# A nanobody against the Iapetusvirus DUF488 domain-containing protein

This site on the DUF488 domain-containing protein of Iapetusvirus mixes oily side chains with acids and bases across a largely helical surface. A binder has to cover the nonpolar parts without stranding charged groups away from water or a partner.

Target sequence: MRMVWSYREKAFECFTIQIAKHRLLHRTDVEFLDTTVKSGDKVFAPSTELLWAYKCGHLTEAEYVERFYRLCRQRFRRDPEPWLRLIRKGRVALACYCRDGEFCHRHLLVDILEKICRSEGIAFYYGGEITC

Starting nanobody: QVQLVESGGGLVQAGGSLRLSCAASGITLSDYTNGWYRQAPGKERELVAGILARVGLTYYADSVKGRFTISRDNAKNTVYLQMNSLKPEDTAVYYCAAQESFEEPYDYWGQGTQVTVSS

Every structure and outcome here is computed, with no affinity measurement behind it. Each mutant is made from and compared with the incumbent, the best design so far. Numbering is sequential along each chain and follows no antibody scheme.

## CDR3 and the neighboring CDR2 contacts

The first mutant puts asparagine in place of both Gln99, which rests against target Lys115, and Ser101, which only grazes it. Predicted affinity is about unchanged, and the starting design stays. Asn99 gains a hydrogen bond to the lysine, perhaps worth little in competition with water.

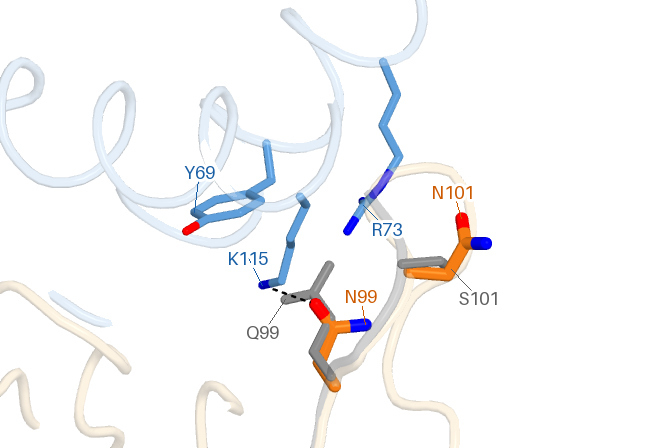
Asparagine in place of Gln99 and Ser101, near target Lys115, with old side chains gray, new ones orange and target residues blue. Throughout, dashed lines are the polar contacts of just the one model drawn; a bond that most other predictions lack is treated as absent in the text.

Next come lysine in place of Ala53, which skims target Asp111 and Glu114, and tryptophan in place of Phe102, which sits in a pocket of target Tyr69, Cys72, Arg73, Phe76, Ile112, Lys115 and Ile116. The mutant underperforms in silico. Lys53 forms a salt bridge with Glu114, but Trp102 misses Tyr69, and binder Glu100 loses its backbone hydrogen bond to target Arg118. The larger ring may fit less well.

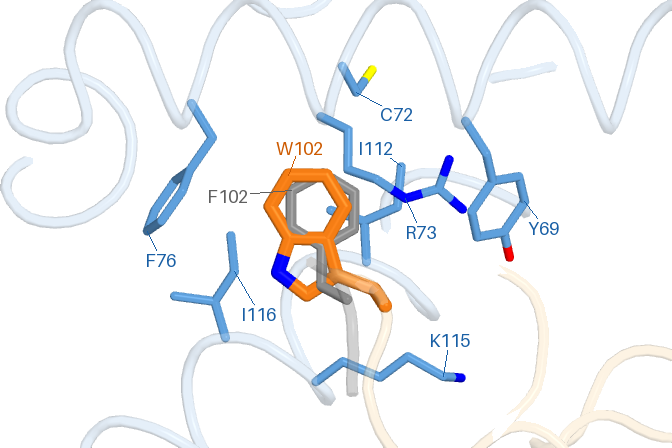
Tryptophan in place of Phe102, with target Tyr69, Phe76 and Ile112.

Phenylalanine in place of Leu57, which lies against target Phe103, accompanies alanine in place of the pocket residue Phe102. Predicted affinity falls sharply, and no reliable bound arrangement emerges. An emptied pocket is a plausible cause, though neither replacement is tested alone.

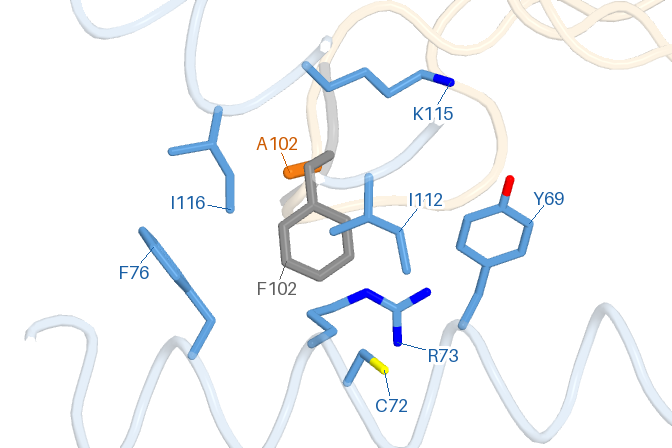
Alanine in place of Phe102, with target Cys72, Phe76 and Ile116.

Another mutant has threonine in place of Val55, which touches target His107, Val110 and Tyr126, and tyrosine in place of Glu100, whose backbone bonds to target Arg118. It outperforms the starting design in silico and becomes the incumbent. Thr55 keeps valine's contacts, while Tyr100 keeps the bond and also lies against Arg118. That packing may explain the gain, although threonine could contribute. Meanwhile binder Tyr37 loses its hydrogen bond to target Glu66, and binder Arg54 comes near the like charge of Arg118.

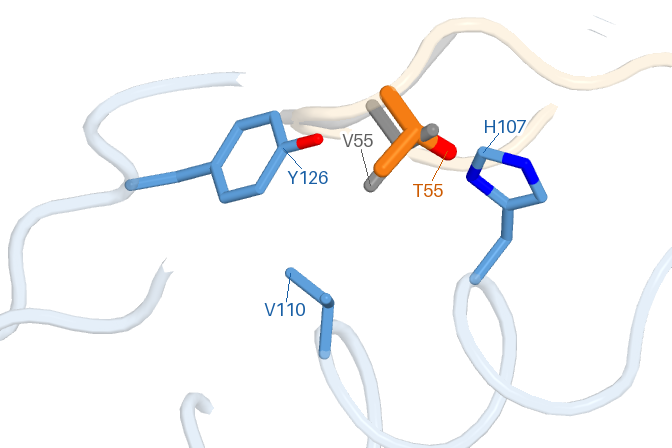
Threonine in place of Val55, with target His107, Val110 and Tyr126.

With Thr55 and Tyr100 carried forward, methionine goes in place of Gln99, beside target Lys115, and aspartate in place of Phe102 in the pocket. The pair is expected to hurt badly, and the binder cannot be placed with confidence. Burying a carboxylate among nonpolar side chains is probably costly.

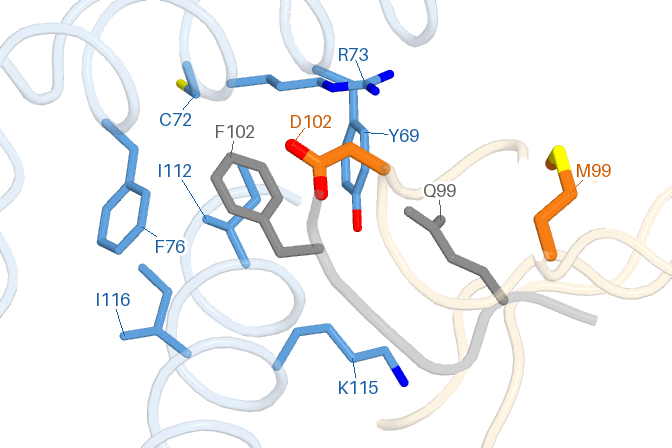
Aspartate in place of Phe102 and methionine in place of Gln99, with target Phe76, Ile112 and Lys115.

## The two ends of CDR2 and the CDR3 tip

Histidine goes in place of Leu57, now touching target Phe103 and His107, and proline in place of Tyr59, which covers target Glu61, Ala62, Val65 and Phe103. Predicted affinity falls. His57 keeps both partners, but Pro59 misses Ala62, and binder Leu52 parts from target Asp111. Proline likely covers the patch poorly and may strain the backbone.

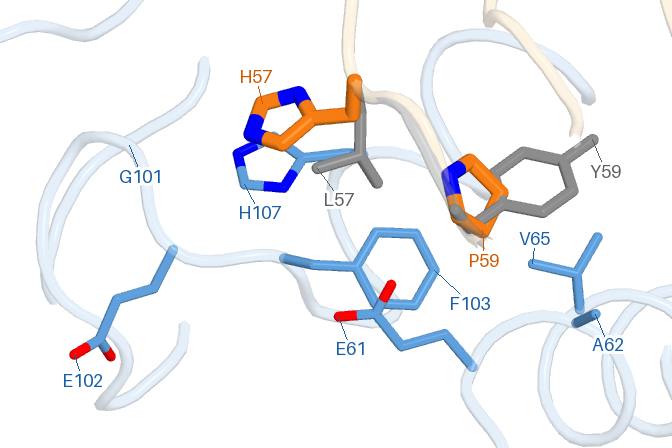
Proline in place of Tyr59 and histidine in place of Leu57, with target Ala62, Phe103 and His107.

Proline in place of Tyr59 returns with histidine in place of Arg54, which leans on target Tyr126 and forms a salt bridge with target Glu114. This mutant underperforms by a wide margin in silico. His54 reaches target Phe124 but makes no salt bridge, and Pro59 retains only target Glu61 and Val65. The losses may compound.

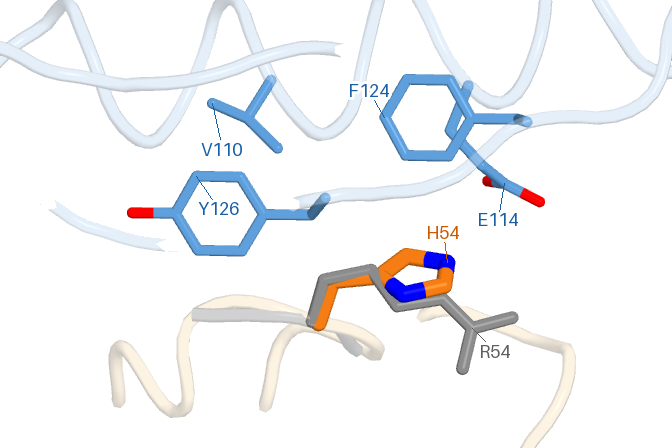
Histidine in place of Arg54, with target Glu114, Phe124 and Tyr126.

The next pairing is leucine in place of the salt-bridging Arg54 and tryptophan in place of Phe102 in the pocket. It is expected to reduce affinity. Leu54 trades the bridge for contact with target Val110 and Phe124, and Trp102 again misses target Tyr69. Both tryptophan mutants decline, which casts suspicion on the bulkier ring.

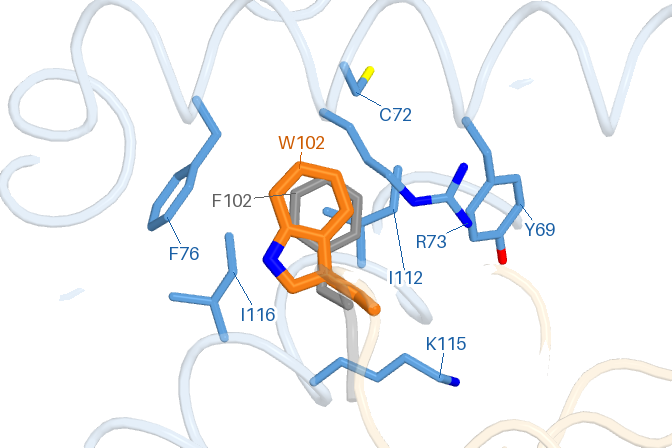
Tryptophan in place of Phe102, with target Tyr69, Arg73 and Phe76.

Proline goes in place of both Tyr100, which lies on target Arg118, and Glu103, which brushes target Arg73, Phe76 and Arg77. Predicted affinity falls. Pro103 settles against those residues and binder Glu104 pairs with Arg77, but the packing on Arg118 disappears. So do hydrogen bonds from binder Thr33 to target Lys115 and from the Phe102 backbone to Arg73. A stiffened loop may lose more than it gains.

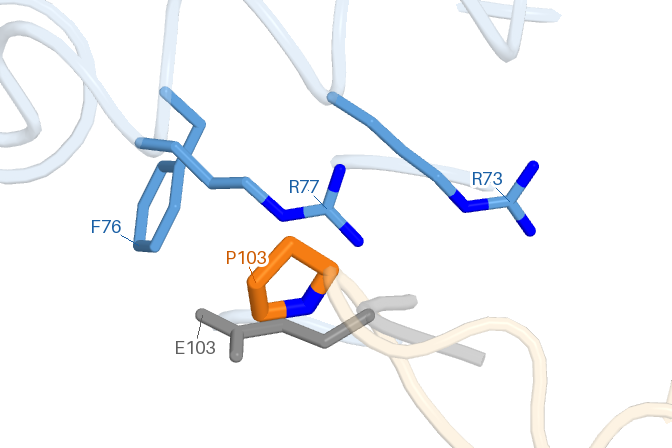
Proline in place of Glu103, with target Arg73, Phe76 and Arg77.

Glutamine in place of Arg54, the partner of target Glu114, comes with glycine in place of Tyr59, over the patch around target Val65. A steep fall in predicted affinity follows, with no trustworthy pose to inspect. Stripping away the tyrosine ring is a likely contributor.

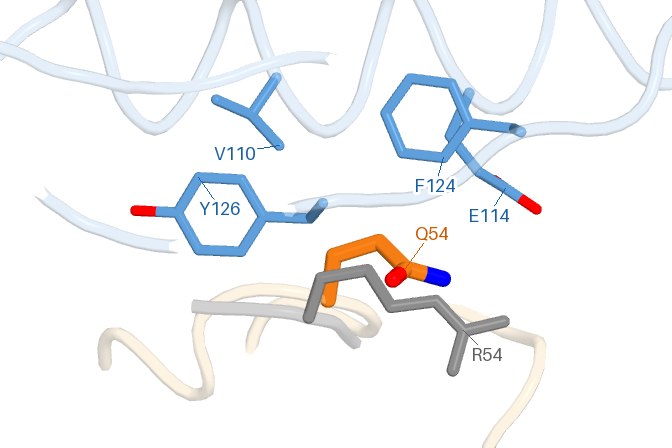
Glutamine in place of Arg54, with target Val110, Glu114 and Tyr126.

## The pocket rim and the CDR2 face

Glutamate goes in place of Ser101, in slight contact with target Lys115, and leucine in place of Glu103, loosely set against target Arg73, Phe76 and Arg77. Predicted affinity holds about level, so the incumbent stays. Leu103 packs more closely and its backbone bonds to Arg77, while Glu101 remains peripheral. This rim may be too exposed for extra contact to matter.

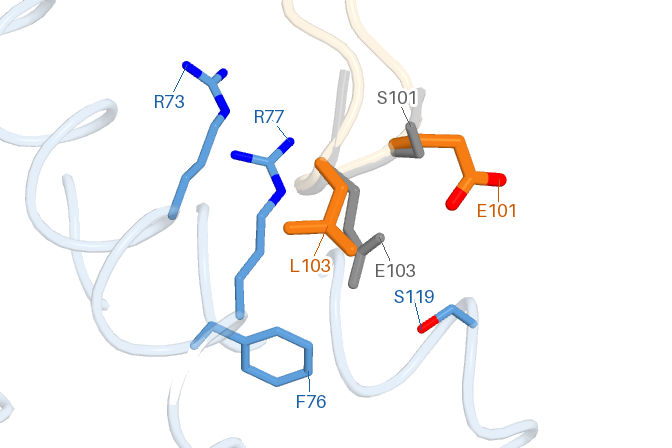
Leucine in place of Glu103 and glutamate in place of Ser101, with target Phe76, Arg77 and Ser119.

Phenylalanine in place of Leu57 and glutamine in place of Tyr59 alter two residues that meet target Phe103. Together they are expected to reduce affinity greatly. Neither new side chain reaches Phe103, binder Thr55 leaves target His107, and the backbone of binder Tyr60 loses its bond to target Glu61. This stretch of CDR2 seems to sit less snugly.

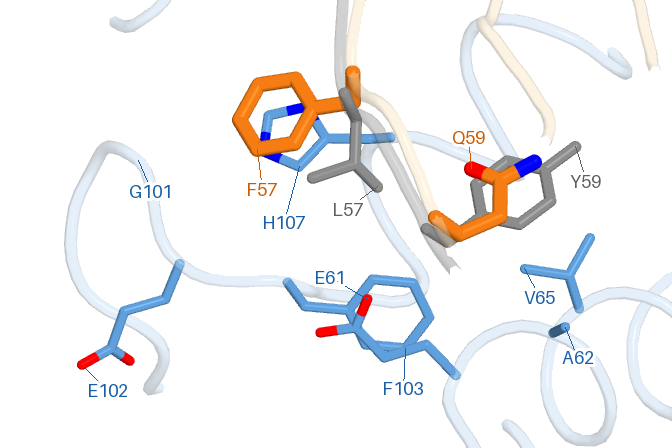
Phenylalanine in place of Leu57 and glutamine in place of Tyr59, with target Glu61, Phe103 and His107.

Valine in place of Arg54, bridged to target Glu114, is combined with leucine in place of Thr58, which hardly meets target Glu61. The mutant roughly matches the incumbent in silico and is not adopted. Val54 nestles against target Val110, Glu114, Phe124 and Tyr126. Binder Tyr37 regains its bond to target Glu66, and the Ala53 backbone bonds to target Asp111. Such contacts can apparently offset the lost salt bridge.

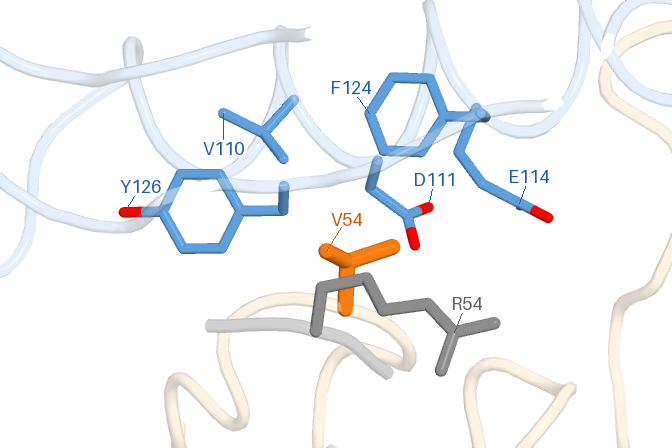
Valine in place of Arg54, with target Val110, Glu114 and Phe124.

Arginine goes in place of Ser101, near target Lys115, and aspartate in place of Glu103, on the rim by target Arg77. The combination is expected neither to help nor to hurt, and the incumbent stands. Both new side chains scarcely reach the target, which probably explains the indifference.

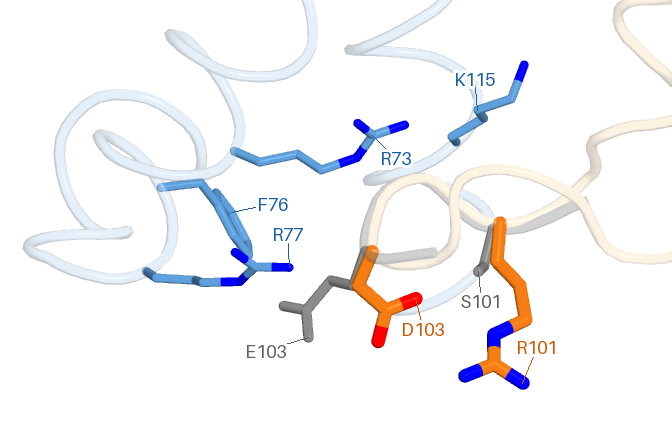
Aspartate in place of Glu103 and arginine in place of Ser101, with target Arg73, Arg77 and Lys115.

Aspartate in place of the rim residue Glu103 recurs, now with glutamate in place of Arg54, opposite target Glu114. This mutant underperforms in silico. The Asp103 backbone bonds to target Arg77, but Glu54 sets one negative charge beside another. Since the preceding mutant tolerates Asp103, repulsion is the likelier cause.

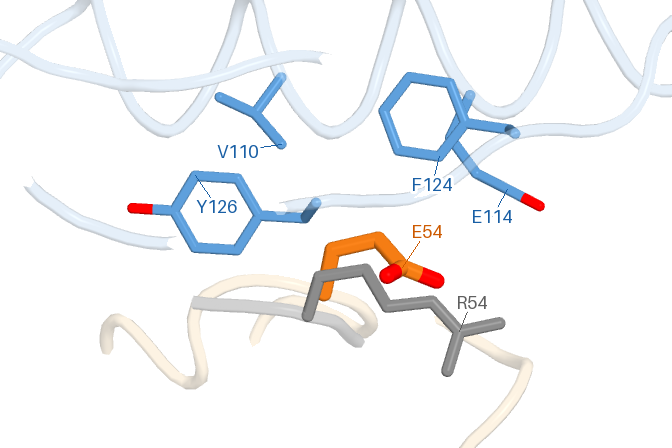
Glutamate in place of Arg54, with target Glu114 and Phe124.

Methionine in place of Leu57, against target Phe103 and His107, joins histidine in place of Phe102 in the pocket. Predicted affinity falls. Met57 adds contact with target Cys104 and Leu108, whereas His102 merely grazes target Arg73. The smaller, more polar ring seems ill suited to the pocket.

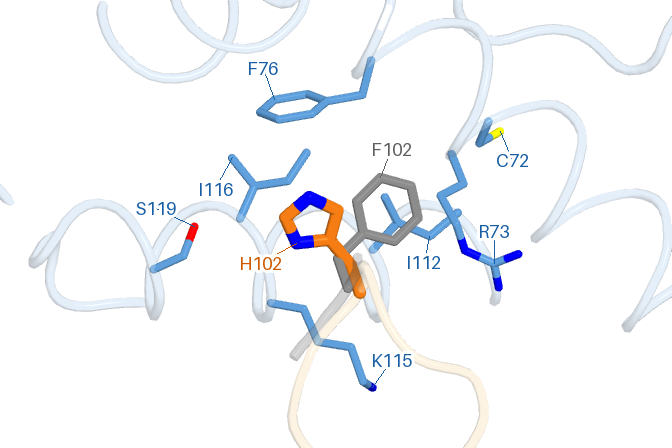
Histidine in place of Phe102, with target Arg73, Phe76 and Ile112.

Serine goes in place of Ala53, lightly touching target Asp111 and Glu114, and glutamate in place of Pro105, lightly touching target Arg73. Predicted affinity rises, and this mutant becomes the incumbent. Ser53 hydrogen-bonds to both acids, while Glu105 finds no lasting partner. The backbone of binder Glu103 gains a bond to Arg73, and binder Leu47 loses touch with target Glu66. The new hydroxyl is the most direct explanation, though removing proline may also let CDR3 adjust.

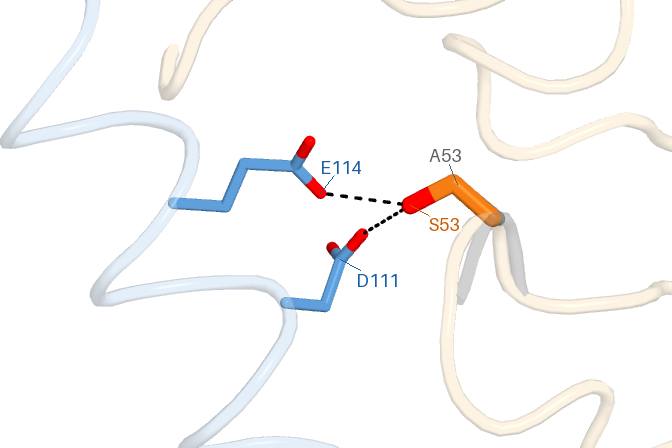
Serine in place of Ala53, with target Asp111 and Glu114.

## The whole interface

The best design overall carries Ser53, Thr55, Tyr100 and Glu105. It far outperforms the starting nanobody in silico, and its interface is predicted with confidence.

Final sequence: QVQLVESGGGLVQAGGSLRLSCAASGITLSDYTNGWYRQAPGKERELVAGILSRTGLTYYADSVKGRFTISRDNAKNTVYLQMNSLKPEDTAVYYCAAQYSFEEEYDYWGQGTQVTVSS

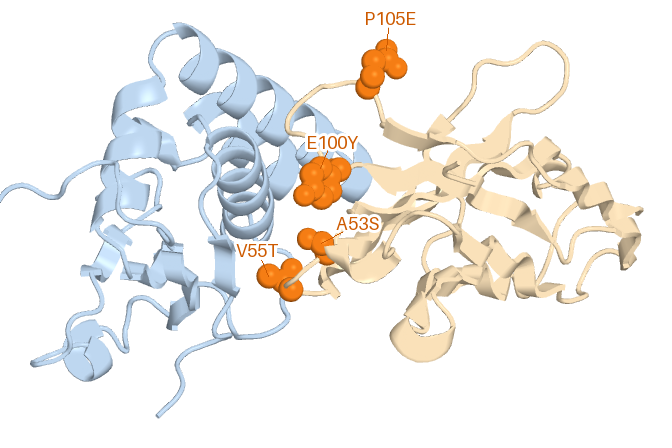
The final complex, with the target pale blue, the binder pale orange and side chains that differ from the start as orange spheres.

The predictions favor phenylalanine at binder position 102, in the pocket around target Phe76 and Ile112, and binder Leu57 and Tyr59 over target Phe103. Every mutant altering these positions underperforms in silico, although paired replacements leave individual contributions uncertain. The models also favor a small hydroxyl side chain at binder position 53, facing target Asp111 and Glu114, and tyrosine at 100 against target Arg118, each alongside its companion replacement, Glu105 or Thr55.

Binder position 54 suits arginine and can accept valine, while 101 and 103 tolerate varied side chains. The predictions argue against an acid at 54, losing the ring at 59, prolines at 100 and 103 together, and a smaller, more polar or bulkier residue at 102.